Designing a minibinder against a putative pyridoxamine 5'-phosphate oxidase domain

A glutamine on one strand of the target hydrogen-bonds to the binder's backbone, at a site that also offers hydrophobic patches and arginines. The target is a Pseudomonadota protein containing a putative pyridoxamine 5'-phosphate oxidase domain.

Target sequence: MDDLPAPPLGPEQAALLARRVSIMVASRDAQLRPHLMRALACRLSADRRVVTVLLPLRAAAQVLDDLRANRRVAMVCSEPTTNRTLQLKSDDAQVLGADAGDAAQAARHLEDFAAEIGELGLPAQVAQTVLAADDGIAAVRFTVREAFEQTPGLRAGKRLGSPG

Starting minibinder, 77 residues: GRAEKIQIFVDEFGDGFELDALEELDPESADELIVYFLLQGLRAFAGDPVLDQFLKKNPGLDFDPNMSPEDFAEYLD

Structure prediction before any mutation:
């Protein structure tokens, strides 16, 4: 018997997170100074509750410091060819060391993203530049607390999984 | 104008938008990419006190993170 509430993400949102998406991670420090970093890849647990997002270790240092200090994270995923966009928020972010497969996952996502923007006529070098890995990867794991539709249109800004 | 609005966002939210790199790589597509990447970064702060505080400090901006990329491009102009 499952005592947990239903996850905020349904199968459609889980499918979007697995696509060739642009991923931005946002944080803030105690003075509300914002920091942003493009992520190298993400994955969602089979029960649609937990995200693991991969960040370039050195380039994301400010984001990682914020998350260690206050654990509050936002992530936006968007598919460039369709503008489908999803925002996730959490308060339990945990900074982890990379797993053995994380570099391979990031490399596959770079190839996928290059193909995605190639459908828009953009050169692969754009993907190589914005998803450049430094000499390390950090994983950030968080439980999806809130999810918002951000696809342009009538539903933009709506909380997903809200009580009716 | 456009350049001034972009600078206000970059001054507050930092250079994680990677706008200069995009302009250098593909100048012909740079305007579309700048609009998309800037909007994506700002959308991450939708509903966050950071964005609320920023908009209070800059009441003339009237920014809506739920804009389409097309509407955001017009907003920047």
């Amino acid at each position: 018997m499952d005592d947990l509430p239903a996850p905020p993400l349904g199968p459609e949102q889980a499918a979007l997170l697995a696509r060739r998406v642009s991923i931005m991670v946002a944080s803030r420090d105690a003075q509300l100074r914002p920091h942003l970093m493009r992520a190298l890849a993400c994955r969602l647990s089979a029960d649609r509750r937990v995200v693991t997002v991969l960040l370039p270790l050195r380039a994301a240092a400010q984001v990682l410091d914020d998350l260690r200090a206050n654990r509050r994270v936002a992530m936006v995923c968007s598919e460039p060819t369709t503008n489908r966009t999803l925002q996730l928020k959490s308060d339990d972010a945990q900074v982890l060391g990379a797993d053995a497969g994380d570099a391979a996952q990031a490399a596959r996502h770079l190839e996928d993203f290059a193909a995605e923007i190639g459908e828009l006529g953009l050169p692969a070098q754009v993907a190589q530049t914005v998803l450049a890995a430094d000499d390390g990867i950090a994983a950030v794991r968080f439980t999806v607390r809130e999810a918002f539709e951000q696809t342009p249109g009538l539903r933009a800004g709506k909380r997903l999984g809200s009580p009716g | 104008g456009r350049a001034e609005k972009i600078q206000i966002f970059v001054d507050e939210f930092g250079d994680g938008f990677e706008l200069d790199a995009l302009e250098e790589l593909d100048p012909e597509s740079a305007d579309e990419l700048i609009v998309y990447f800037l909007l994506q970064g700002l959308r991450a702060f939708a509903g966050d006190p950071v964005l609320d505080q920023f908009l209070k400090k800059n009441p003339g901006l009237d920014f809506d993170p739920n804009m389409s990329p097309e509407d955001f491009a017009e907003y920047l102009d």

All structures and outcomes here are computed predictions, not measurements. Each design edits the parent, the best binder so far.

Problem: Binder S29 grazes target L122, and binder Q53 grazes target L32. How does S29T+Q53R fare?

Solution: It ranks higher and becomes the parent. R53 rests against target L32 and hydrogen-bonds to the backbone of Q31 and L32, while T29 only brushes the target. Arginine's reach may help, but neither edit is tested alone.

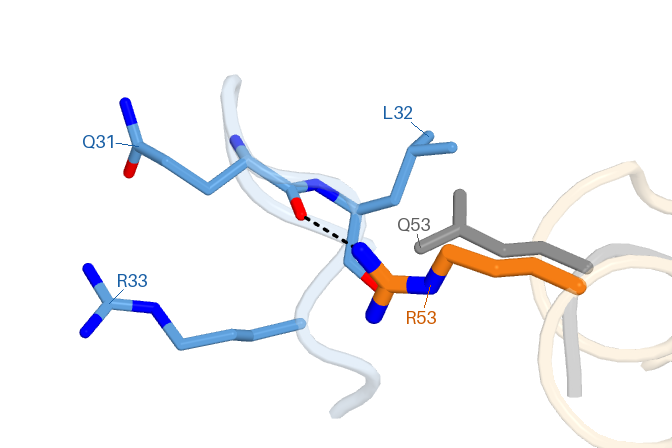
Q53R beside target Q31, L32 and R33, with the old side chain gray, the new one orange and target residues blue. Only one of the repeated predictions is pictured each time, with dashes for its possible hydrogen bonds; the description keeps to bonds found in a majority of the models.

Problem: Binder R43 touches target V76 and Q150 and hydrogen-bonds to T85; binder F45 covers target A26, S27, P34 and L36. What does R43K+F45L do?

Solution: The ranking holds about level, and the parent stays. K43 keeps backbone bonds to target Q87 and Q150, and L45 covers most of the patch, which apparently suffices.

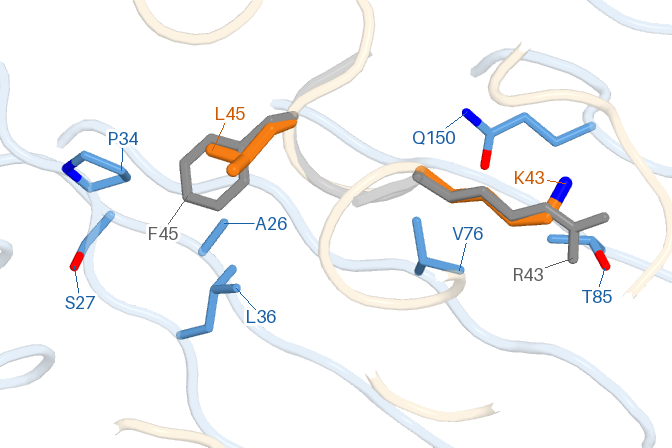
R43K+F45L near target A26, P34, L36, V76 and Q150.

Problem: Binder F13 lies against target P34, and binder E18 forms a salt bridge with target R38. Where does F13R+E18F rank?

Solution: Far lower. R13 shifts to target L36, and F18 merely skims target V130. Losing the charge pair is a plausible cause, though either edit could contribute.

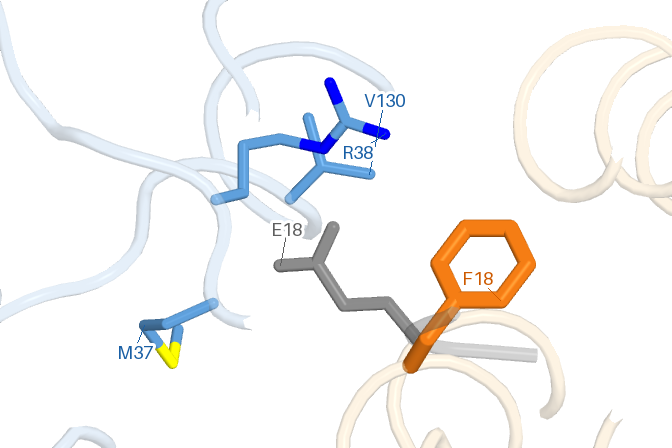
E18F beside target M37, R38 and V130.

Problem: R43T+F45V shortens the binder side chains facing target V76 and P34, respectively. What follows?

Solution: The design ranks about the same and is not kept. T43 retains its backbone bond to target Q87, while V45 hardly reaches the target. Bulk seems dispensable at both positions.

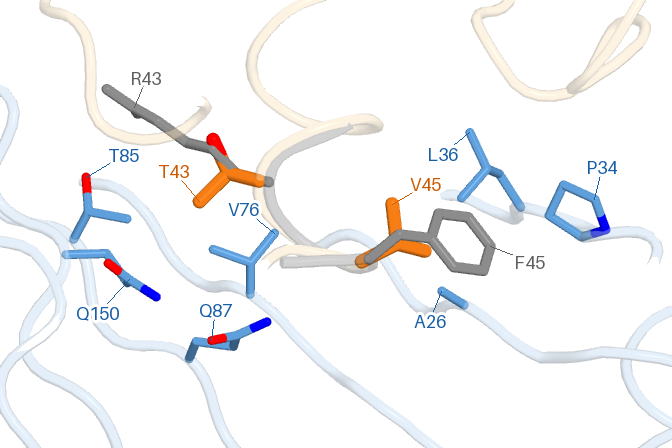
R43T+F45V among target A26, P34, V76 and Q87.

Problem: In the binder's third helix, L33 contacts target L122 and V126, and Y36 brushes target N83. How does L33M+Y36R compare?

Solution: It ranks better and is carried forward. M33 keeps target V126, and R36 lightly touches target P80 and L120. Elsewhere, binder F17 gains target M37, A59 and V130, so the benefit may be indirect.

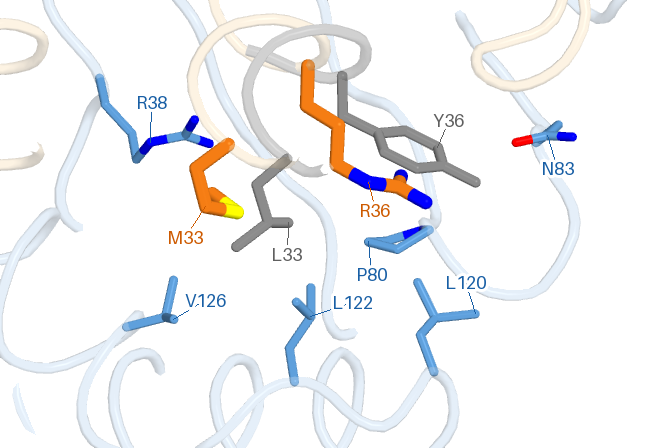
L33M+Y36R near target P80, L120, L122 and V126.

Problem: Binder R53 bonds to the backbone of target Q31 and L32, and binder loop residue N66 meets target A156. What about R53S+N66L?

Solution: This pair ranks worse. L66 adds target Q150, but S53 has no lasting contact, and binder F17 leaves target M37 and A59. Serine may be too short, although the two effects cannot be separated.

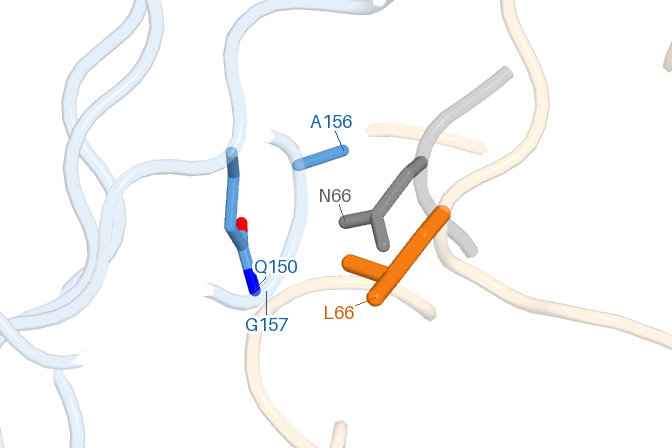
N66L beside target Q150, A156 and G157.

Problem: Binder A44 and A46 both bond to target Q87 through their backbones, and A44 touches target V76. Where does A44I+A46L land?

Solution: It ranks far below the parent. The bonds survive and I44 touches more of the target's strands, but binder R43 loses target V76 and its backbone bond to Q150. The larger side chains probably crowd a close fit.

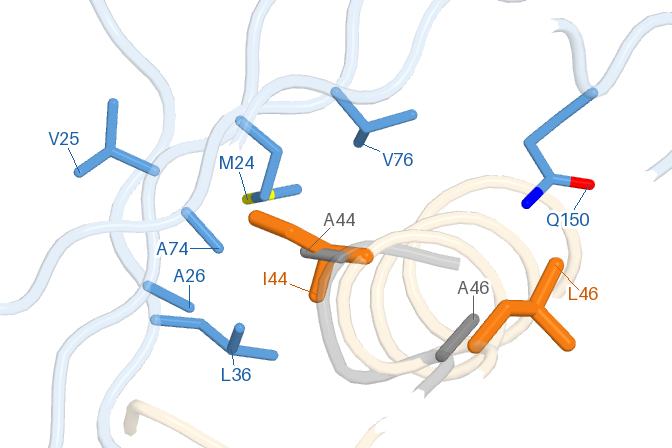
A44I+A46L among target M24, A26, A74, V76 and Q150.

Problem: Binder F13 sits on target P34, and binder E32 on target L122. What comes of F13L+E32R?

Solution: The rank is essentially unchanged, so the parent remains. L13 moves to target L36, and R32 adds a bond to the backbone of target L120. Leucine may be an adequate hydrophobic substitute.

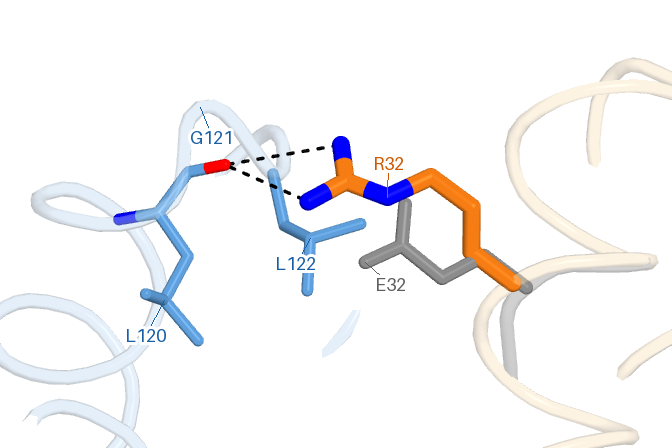
E32R beside target L120, G121 and L122.

Problem: Binder R36 skims target P80 and L120, while binder L76 has no stable target contact. How does R36Y+L76V fare?

Solution: It ranks lower. Y36 touches the target only lightly, and V76 has no steady partner. Binder F17 loses target M37, A59 and V130, contacts that arrived with R36, suggesting that position 36 influences how the binder sits.

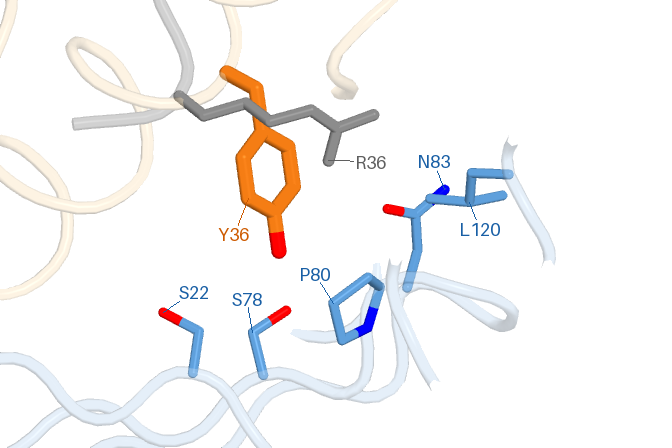
R36Y near target S22, S78, P80 and L120.

Problem: F13H+R36K replaces the binder's ring on target P34 and its arginine near target P80. What happens?

Solution: The result ranks worse. H13 contacts target P34 and L36, K36 grazes target L122, and binder E32 loses that leucine. Histidine may be too polar for its patch, or lysine a poor substitute for arginine.

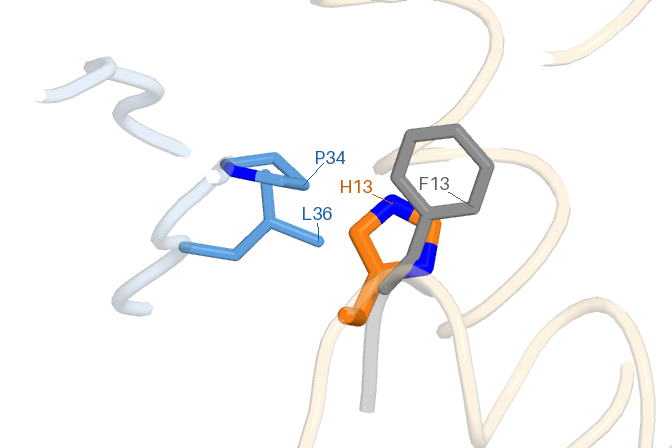
F13H beside target P34 and L36.

Problem: Binder E18 pairs with target R38, and binder V50 nestles among target R28, L32 and P34. How does E18M+V50R rank?

Solution: Far worse than the parent. M18 touches target R38 but cannot form a salt bridge, while R50 bonds to the backbone of target L32 and leaves R28. The lost charge pair is again a suspect, as is a positive charge near target R28.

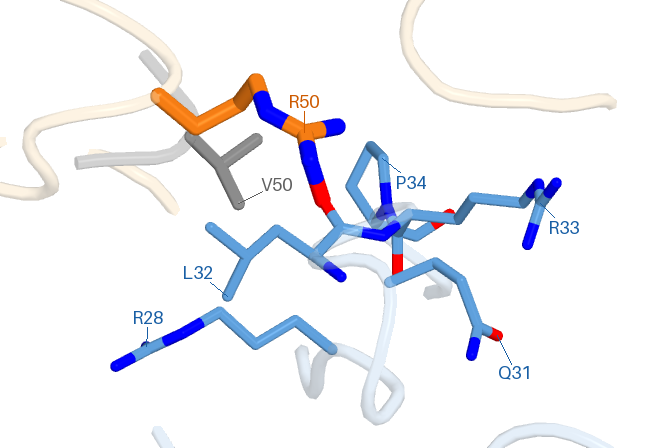
V50R among target R28, L32 and P34.

Problem: Binder G41 scarcely reaches target M24 and L36, and binder L55 makes no consistent target contact. What does G41A+L55R do?

Solution: The design ranks higher and becomes the parent. A41 settles against target L36, as does binder F13. A methyl group plausibly fills a small gap and steadies the helix. R55 stays off the interface, so contacts cannot explain any part it plays.

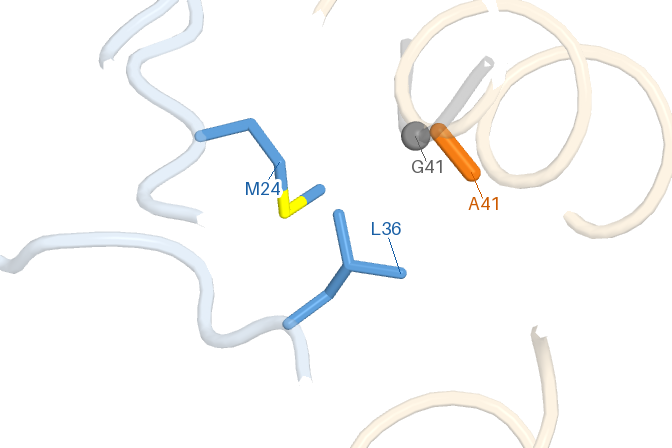
G41A beside target M24 and L36.

Problem: Binder R53 still bonds to target Q31 and L32, and binder P69 leans on target N83. Where does R53Q+P69L rank?

Solution: About level with the parent, which stays. Q53 gives up the hydrogen bonds but still contacts target L32, and L69 loses target N83. Packing at position 53 may therefore matter more than those bonds.

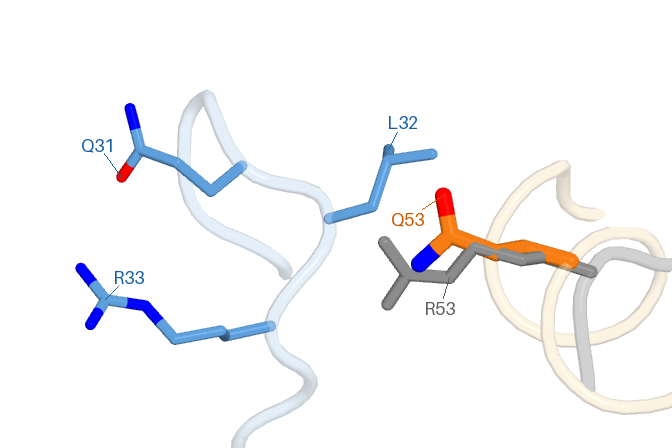
R53Q near target Q31, L32 and R33.

Problem: Binder R43 now hydrogen-bonds to target S78, and binder F45 still covers the patch around target P34. How does R43K+F45W compare?

Solution: It ranks lower. K43 trades target S78 for a bond to the backbone of Q150. W45 extends to target R28, while binder F13 and A41 lose target L36. Since lysine is tolerated alongside L45, tryptophan's bulk is the likelier cause.

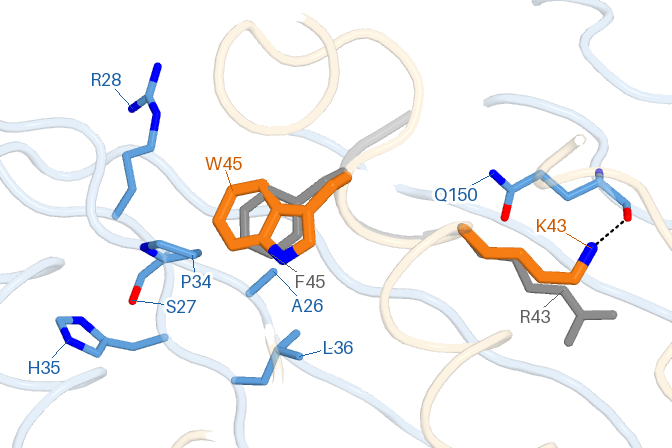
R43K+F45W among target R28, P34, L36 and Q150.

Problem: Binder Q40 hydrogen-bonds to target S22 and touches M24, while binder P69 meets target N83. What about Q40E+P69V?

Solution: The ranking scarcely moves, and the edits are not kept. E40 retains those contacts and adds a salt bridge to target R38, while V69 only grazes target N83. With binder E18 already paired to that arginine, another acid may add little.

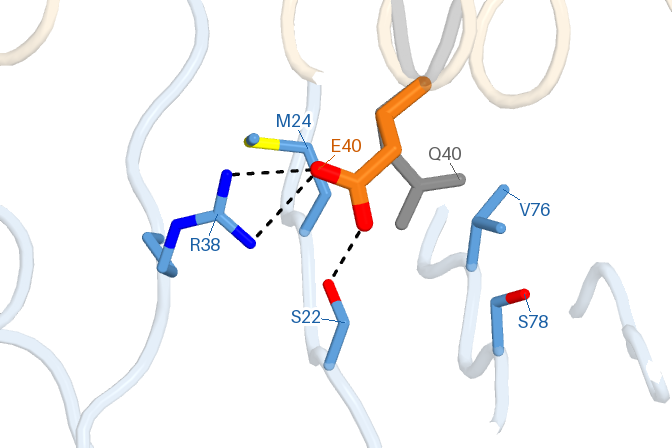
Q40E beside target S22, M24 and R38.

The best design carries S29T+L33M+Y36R+G41A+Q53R+L55R. It ranks far higher than the start, and its interface is predicted with confidence.

Final sequence: GRAEKIQIFVDEFGDGFELDALEELDPETADEMIVRFLLQALRAFAGDPVLDRFRKKNPGLDFDPNMSPEDFAEYLD

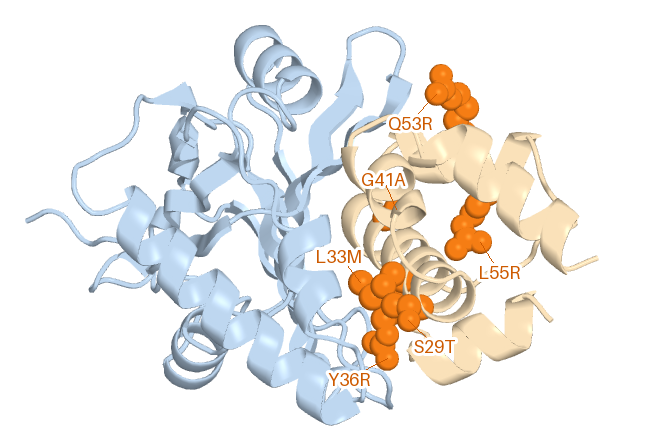
The final complex, with the target pale blue, the binder pale orange and side chains that differ from the start as orange spheres.

The predictions favor a binder whose backbone at 43, 44 and 46 lies against target Q87, with small side chains at 44 and 46 and alanine at 41 facing target L36. They also favor an acid at binder position 18 for target R38, and hydrophobic residues at 13, 45 and 50 around target P34. Arginine at binder position 36 seems to help seat F17 on target M37, A59 and V130, and position 53 appears to need enough length to reach target L32.

Because the edits come in pairs, these assignments remain inferences. The changes to avoid, by these predictions, are enlarging both binder A44 and A46, placing tryptophan at 45, removing the acid at 18, and putting polar or charged residues at 13 or 50.